Designing a nanobody against SdpR

The starting design is a 122-residue nanobody (VHH) that sits against a largely helical patch of SdpR, a bacterial transcriptional repressor. All structures and all effects of mutations here come from computer prediction, not measurement. Numbering is sequential along each chain.

Target: MPFGDTFKALSDPTRREILSLLRQGSMTAGQIVEHFDTTGATISHHLNILRQAGLIEDRKSGKYIYYELNTTVFQEVLSWLQTLMEEQHHEKDQ

Starting design: QVQLQESGGGLVQAGGSLRLSCAASGTVSSTAVMGWYRQAPGKEREFVATISSDGITLYADSVKGRFTISRDNAKNTVYLQMNSLKPEDTAVYYCAVKQRVRGSEDEYYTYWGQGTQVTVSS

In silico complex, binder last:
């Protein structure tokens, strides 16, 4: 099962850095922006790309919106990669 | 309004270690993110590592596993432990503090130190 939008979203180093932050816990956009030498608009653009690819979700908690990893999508990618390896392994049965 | 004083730079052979420190004074926010950037001659400044007040860290891929950022919130001081140094790590290292502008939820300002030279000889 190809994941074209997912791999495209992962190709950008800033988006991978955002994912590294979110592995450590959910964060507001403001907390994320503080880790980067760039504008809030640029970070919001990256967050939109990650959300549209399904790699992150947003959740309202009190008056703030928190972003967090969607680990289900990562598990789906990993499962697909494992399927490719199993098919090649079975075909080369020796 | 925030003053940064870096220390710990120097000359070291490849494979060696250095520990950088940066003390922030003035109107440092309790939620400020502190970090390190570096600039080699003829290159643009690049991100090295950041750390939030509650300990969330971010590292550049080129330094993961070799560098460790930490901070002492009581002293408003950030540290960079640099291990397994390579000639490619040669640069001026800048301390940075990014915090919200007073009275704003959407505006941020970054304060920069003057830099400390790290030279890694092969």
């Amino acid at each position: 099962m190809p994941f074209g939008d997912t791999f495209k979203a992962l190709s950008d180093p800033t988006r991978r850095e955002i994912l590294s932050l979110l592995r450590q816990g959910s964060m507001t956009a403001g907390q994320i922006v503080e880790h980067f030498d760039t504008t809030g608009a640029t970070i919001s653009h990256h967050l939109n790309i990650l959300r549209q690819a399904g790699l992150i979700e947003d959740r309202k908690s009190g008056k703030y919106i928190y972003y967090e990893l969607n680990t289900t999508v990562f598990q789906e990618v990993l499962s697909w990669l494992q399927t490719l390896m199993e098919e090649q392994h079975h075909e080369k049965d020796q | 309004q925030v003053q940064l004083q870096e220390s710990g730079g120097g000359l070291v052979q490849a494979g060696g270690s250095l520990r950088l420190s940066c003390a922030a004074s003035g109107t440092v926010s309790s939620t400020a993110v502190m970090g390190w950037y570096r600039q080699a001659p003829g290159k643009e400044r690049e991100f090295v590592a950041t750390i939030s007040s509650d300990g969330i860290t971010l590292y550049a891929d080129s330094v993961k596993g070799r560098f460790t950022i930490s901070r002492d919130n009581a002293k408003n001081t950030v540290y960079l432990q640099m291990n397994s140094l390579k000639p490619e790590d040669t640069a001026v290292y800048y301390c940075a503090v990014k915090q919200r502008v007073r009275g704003s939820e959407d505006e941020y300002y970054t304060y920069w130190g003057q830099g400390t030279q790290v030279t890694v000889s092969s």

In the binder's CDR2, T50 hydrogen-bonds to target H35 and the backbone of T57 to target Q24, while I56 rests against target Q24, M27 and H35, and L58 against target E17, L21 and F36. In CDR3, K98 hydrogen-bonds to the target's backbone and Y108 lies against target V33 and E34. The binder's own V33, in CDR1, meets target E34 and H35, and framework Y37 meets target D37.

1. Q: What does V33→T + S52→D + D54→R do? A: Predicted binding is stronger, and this becomes the best design so far. Binder T33 keeps valine's contacts and adds a hydrogen bond to target E34. D52 hydrogen-bonds to target H35, which serine only grazed. R54 reaches the backbone of target S26, where aspartate had no steady partner. All these polar contacts arrive together, so none can be credited alone.

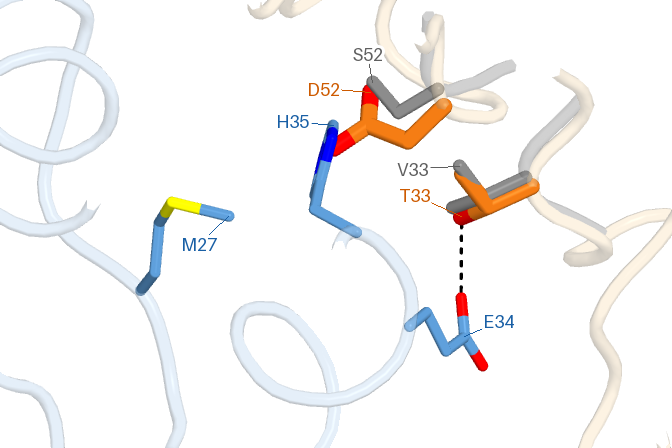
V33→T and S52→D near target M27, E34 and H35, with old side chains gray, new ones orange and target residues blue. Throughout, dashed lines are the polar contacts of just the one model drawn; the text follows the consensus of the predictions, so the two can differ.

2. Q: How does R54→M + L58→V + Y108→W fare? A: It brings a large predicted loss, and the candidate cannot be placed reliably. Methionine lacks arginine's hydrogen-bond donors for target S26, valine has less reach toward target L21 and F36, and tryptophan may crowd target V33 and E34. Any of these could be responsible.

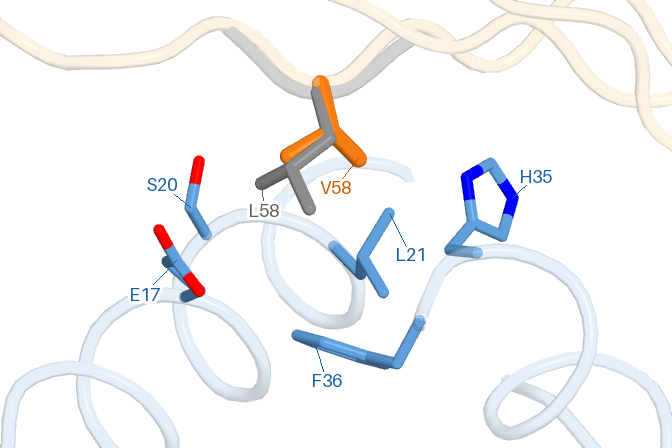
L58→V, laid onto the earlier design's pose, with target E17, S20, L21, H35 and F36.

3. Q: What comes of G103→D + Y108→F + T110→K, all in CDR3? A: A predicted gain, and all three are kept. K110 forms a salt bridge with target D37, where threonine had no lasting contact. F108 lies against target V33 and E34 as tyrosine did, and position 103 still has no steady partner. Elsewhere, binder R100 gains a salt bridge to target E34 and Y37 a hydrogen bond to target D37, while T33 loses touch with target H35. Better charge pairing is a plausible explanation.

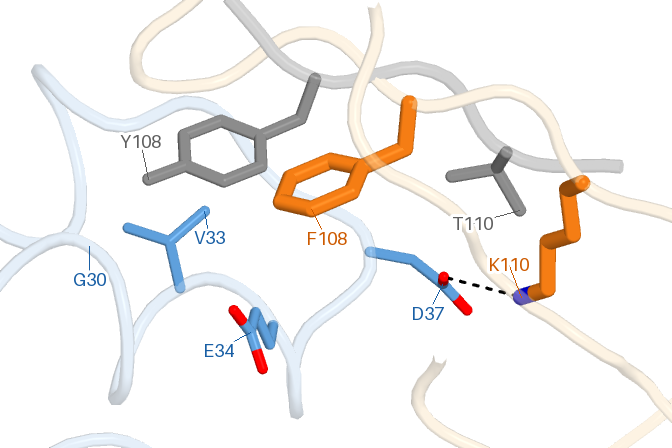
Y108→F and T110→K with target G30, V33, E34 and D37.

4. Q: What happens with T33→V + D52→A? A: Predicted binding is much weaker. Binder V33 still touches target E34 but cannot hydrogen-bond to it, and A52 only brushes target H35, which aspartate bonded. This suggests that one or both of these polar groups matter.

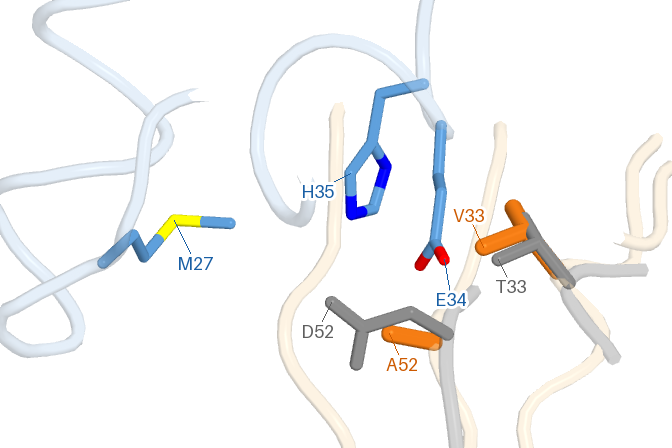
D52→A and T33→V with target M27, E34 and H35.

5. Q: And T31→F + D52→P? A: The predicted loss is large, and the binding position becomes uncertain. Proline cannot make aspartate's bond to target H35 and may distort CDR2. In CDR1, a bulky ring replaces a threonine that only skimmed target E34.

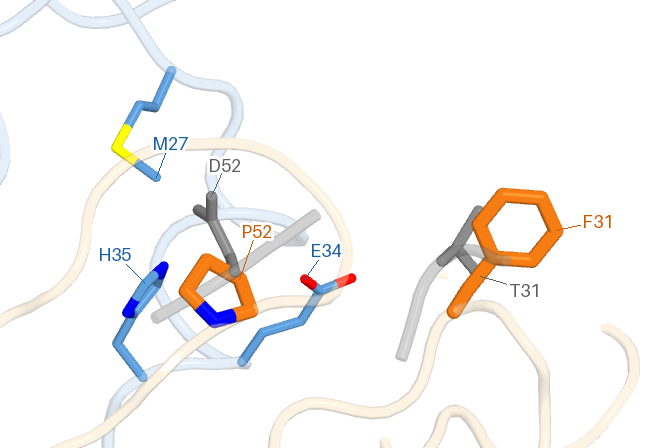
D52→P and T31→F with target M27, E34 and H35.

6. Q: Where does I51→L + D52→R + D106→P lead? A: To far weaker predicted binding, with no dependable placement. Binder I51 had little contact, but arginine at 52 reverses the charge facing target H35. Proline at 106 also removes the aspartate that hydrogen-bonded to the backbone of target G40. Their separate effects are unknown.

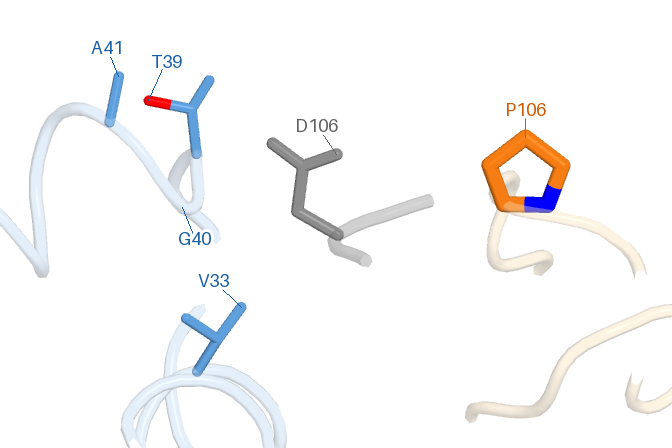
D106→P, laid onto the earlier design's pose, with target V33, T39, G40 and A41.

7. Q: What is the effect of K98→S + E105→D in CDR3? A: Predicted binding weakens sharply, and no clear arrangement emerges. Binder K98 hydrogen-bonded to the backbone of target V33, E34 and F36, around a helix end, where exposed carbonyls suit a positive amine. Serine is short and uncharged. Since E105 hardly reached target G30, losing the lysine is the likelier cause.

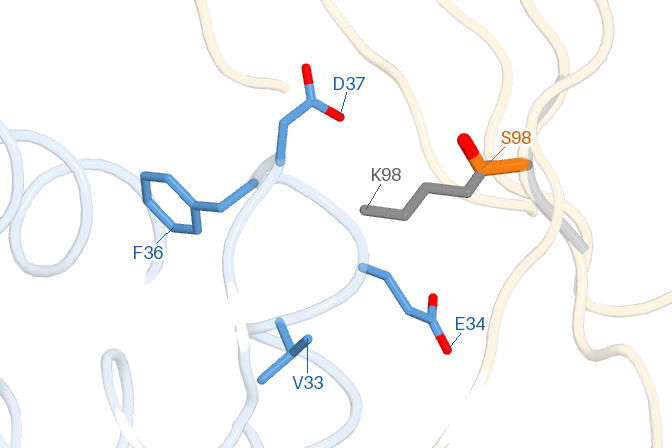
K98→S, laid onto the earlier design's pose, with target V33, E34, F36 and D37.

8. Q: How does S29→A + S104→D compare? A: Predicted binding is stronger, making this the best design so far. Neither position, one in CDR1 and the other in CDR3, touches the target steadily before or after, so their contacts do not explain the gain.

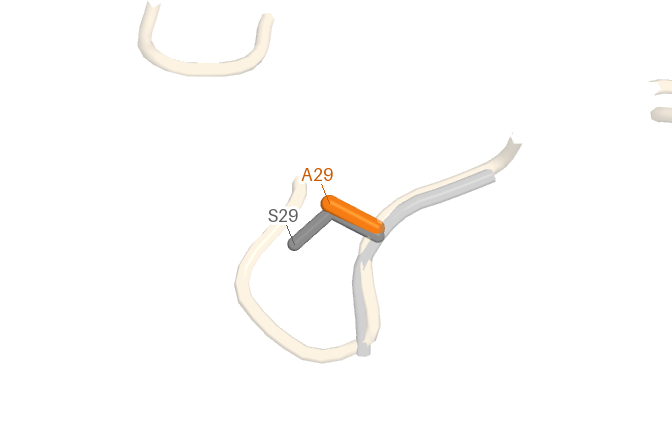
S29→A, with no target residue close enough to be drawn.

9. Q: What does R100→K + K110→R do? A: It gives a predicted loss. Binder R100 had a salt bridge to target E34 and a hydrogen bond to the backbone of target G30, whereas lysine only grazes E34. R110 keeps the bridge to target D37. Binder R54 also slips from a close contact with target Q31, and F108 from target V33. Position 100 seems to need arginine's reach and broad bonding group as well as its charge.

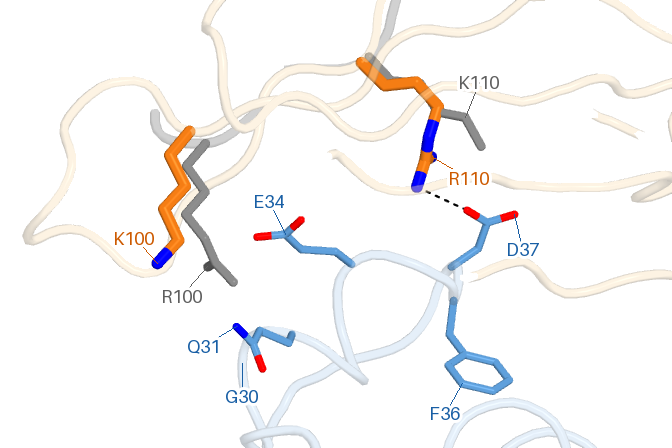
R100→K and K110→R with target G30, Q31, E34, F36 and D37.

10. Q: What about T33→P + I56→P + D106→S? A: Predicted binding is much weaker, and the fit is unresolved. The prolines remove binder T33's bond to target E34 and I56's fit against target L21, Q24 and M27, and may strain both loops. D106 by now only brushes target G30 and G40, so it probably matters less.

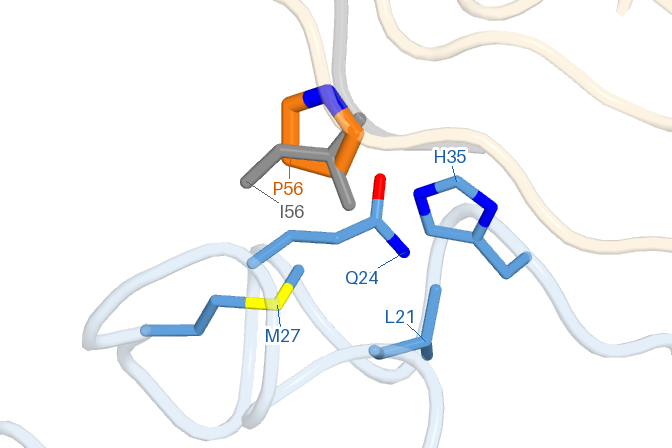
I56→P, laid onto the earlier design's pose, with target L21, Q24, M27 and H35.

11. Q: How does R54→G + L58→Q + K98→W fare? A: A large predicted loss follows, with no trustworthy placement. Glycine gives up R54's bonds to target S26 and Q31. Glutamine puts a polar group against hydrophobic target L21 and F36, and tryptophan replaces the lysine amine that held the target's backbone. Each is a plausible cause.

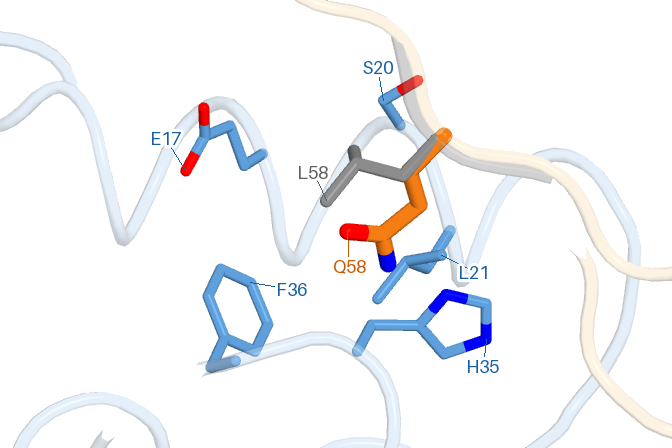
L58→Q, laid onto the earlier design's pose, with target E17, S20, L21, H35 and F36.

12. Q: What comes of T50→P + D52→Y + T57→S, all in CDR2? A: Far weaker predicted binding and an uncertain arrangement. Binder T50 and D52 both hydrogen-bonded to target H35, but proline cannot, and tyrosine may be too large. Serine retains a hydroxyl that could bond to target Q24 as T57 did, so it looks the mildest change.

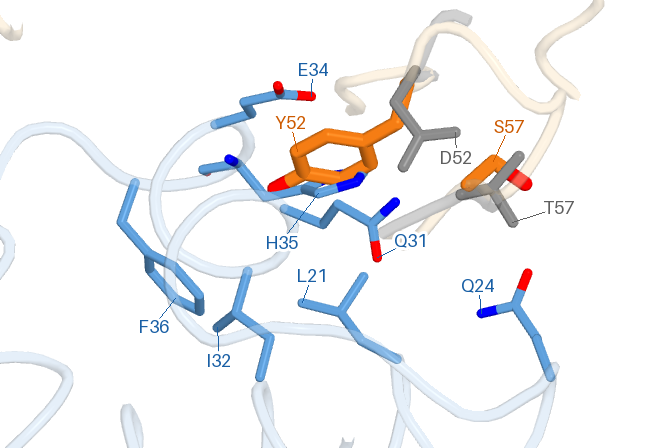
D52→Y and T57→S, laid onto the earlier design's pose, with target L21, Q24, Q31, I32, E34, H35 and F36.

13. Q: What happens with R54→N + I56→V + F108→Y? A: The predicted loss is large. Binder N54 lacks arginine's bonds to target S26 and Q31, only just reaching the latter. V56 keeps target Q24 and M27 but trades L21 for H35, and T57 loses a hydrogen bond to target Q24. Y108 makes the same contacts as phenylalanine, which points toward the shorter CDR2 side chains.

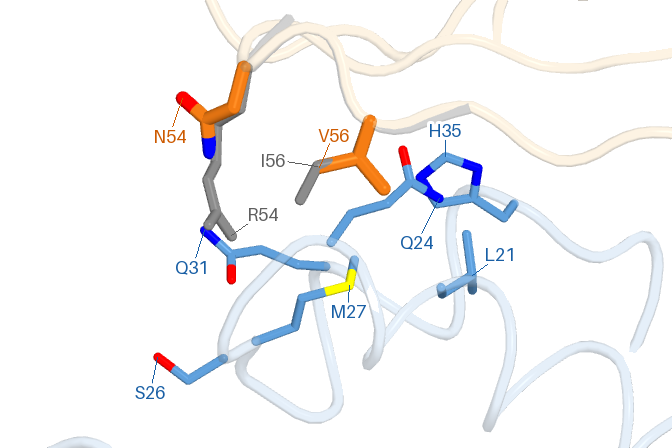
I56→V and R54→N with target L21, Q24, S26, M27, Q31 and H35.

14. Q: And T31→Q + T33→S + D52→T? A: Predicted binding drops steeply, and the candidate has no reliable placement. Binder T31 had only a glancing contact with target E34. Serine at 33 keeps a hydroxyl but loses a methyl beside that glutamate, and threonine at 52 removes the carboxylate bonded to target H35. Being polar may not be enough at these positions.

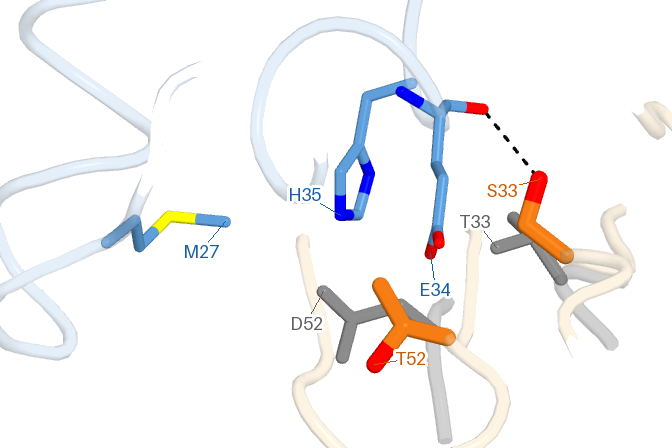
D52→T and T33→S with target M27, E34 and H35.

15. Q: Where does I56→L + R100→D lead? A: To a large predicted loss, with the binding position in doubt. Aspartate puts a negative charge where binder R100 paired with target E34, and probably repels it. Leucine stays hydrophobic but branches differently, which may also disturb the fit against target L21, Q24 and M27.

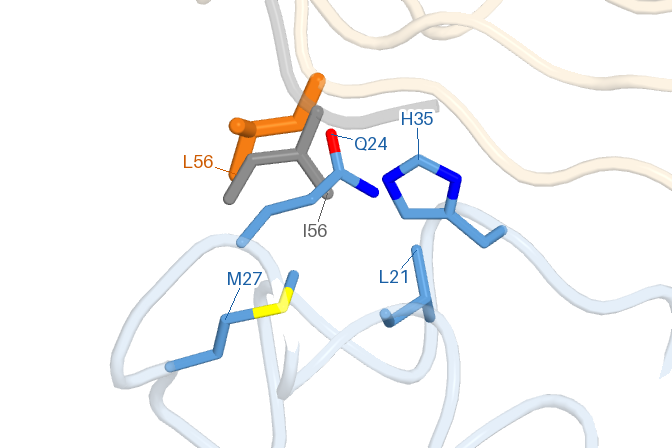
I56→L with target L21, Q24, M27 and H35.

16. Q: What is the effect of T31→H + I56→V? A: Predicted binding is weaker. Binder H31 skims target E34 as threonine did, while V56 keeps target Q24 but loses L21 and M27. Binder R54 loosens against target Q31 and T57 loses a bond to target Q24. New contacts from T33 and T50 to target H35, and from K98 to the backbone of target T38, apparently do not compensate. Both valine candidates lose target L21, suggesting that isoleucine's extra carbon helps.

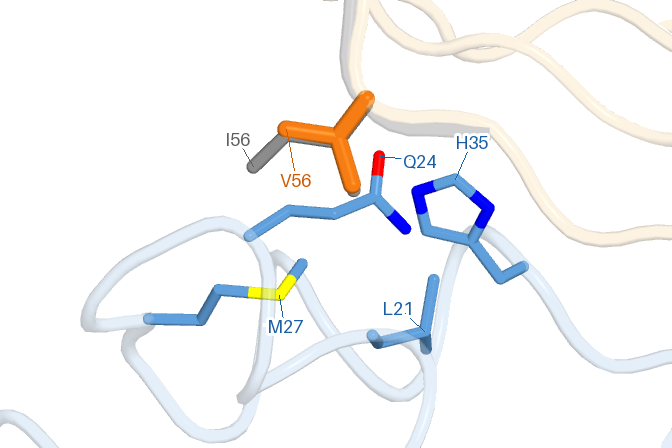
I56→V with target L21, Q24, M27 and H35.

17. Q: How does D52→W + I56→T + K110→R compare? A: Predicted binding is far weaker, and no dependable fit is found. Tryptophan replaces the small acid bonded to target H35, and threonine is shorter and more polar than the isoleucine beside target L21 and M27. R110 kept its salt bridge to target D37 in candidate 9, so the CDR2 mutations are the likelier causes.

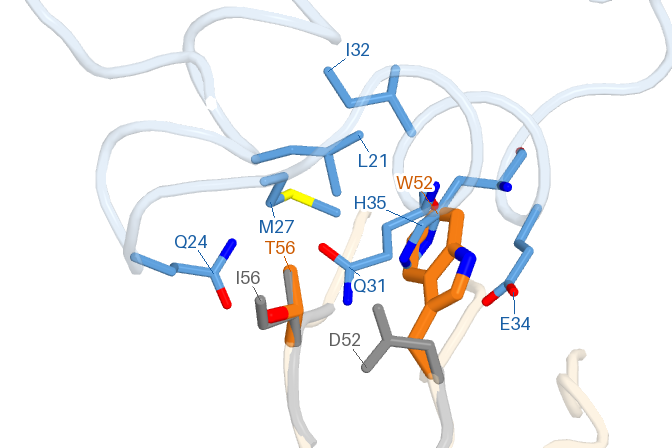
D52→W and I56→T, laid onto the earlier design's pose, with target L21, Q24, M27, Q31, I32, E34 and H35.

The best design overall is candidate 8, carrying S29→A + V33→T + S52→D + D54→R + G103→D + S104→D + Y108→F + T110→K. Its predicted binding is much stronger than the starting design's, and its interface is modelled with confidence.

Final design: QVQLQESGGGLVQAGGSLRLSCAASGTVASTATMGWYRQAPGKEREFVATIDSRGITLYADSVKGRFTISRDNAKNTVYLQMNSLKPEDTAVYYCAVKQRVRDDEDEFYKYWGQGTQVTVSS

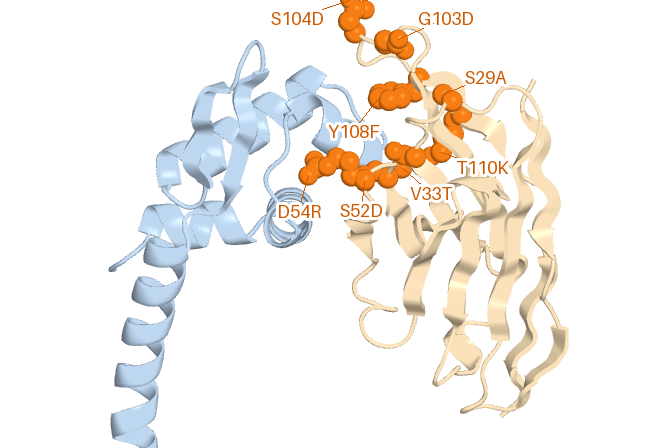
The final complex, with the target pale blue, the binder pale orange and side chains that differ from the start as orange spheres.

What does SdpR want from a binder? The predictions favor positive charges facing its acidic stretch: arginine at binder position 100 for target E34, lysine at 110 for target D37, and lysine at 98 for the nearby backbone. They favor small hydrogen-bonding side chains alongside, with T33 for target E34, T50 and D52 for target H35, and T57 for target Q24. Every candidate replacing D52 shows a large predicted loss, even though it sits near the like charge of target E34. The long R54 reaches target S26 and Q31. Hydrophobic binder residues complete the interface: I56 against target L21 and M27, L58 against target L21 and F36, and the ring of F108 against target V33.

The predictions disfavor prolines at contact positions, bulky or uncharged replacements at 52 and 98, shorter side chains at 54, 56 and 58, and lysine or an acid at 100. Because every candidate combines mutations, these preferences for single positions remain inferences.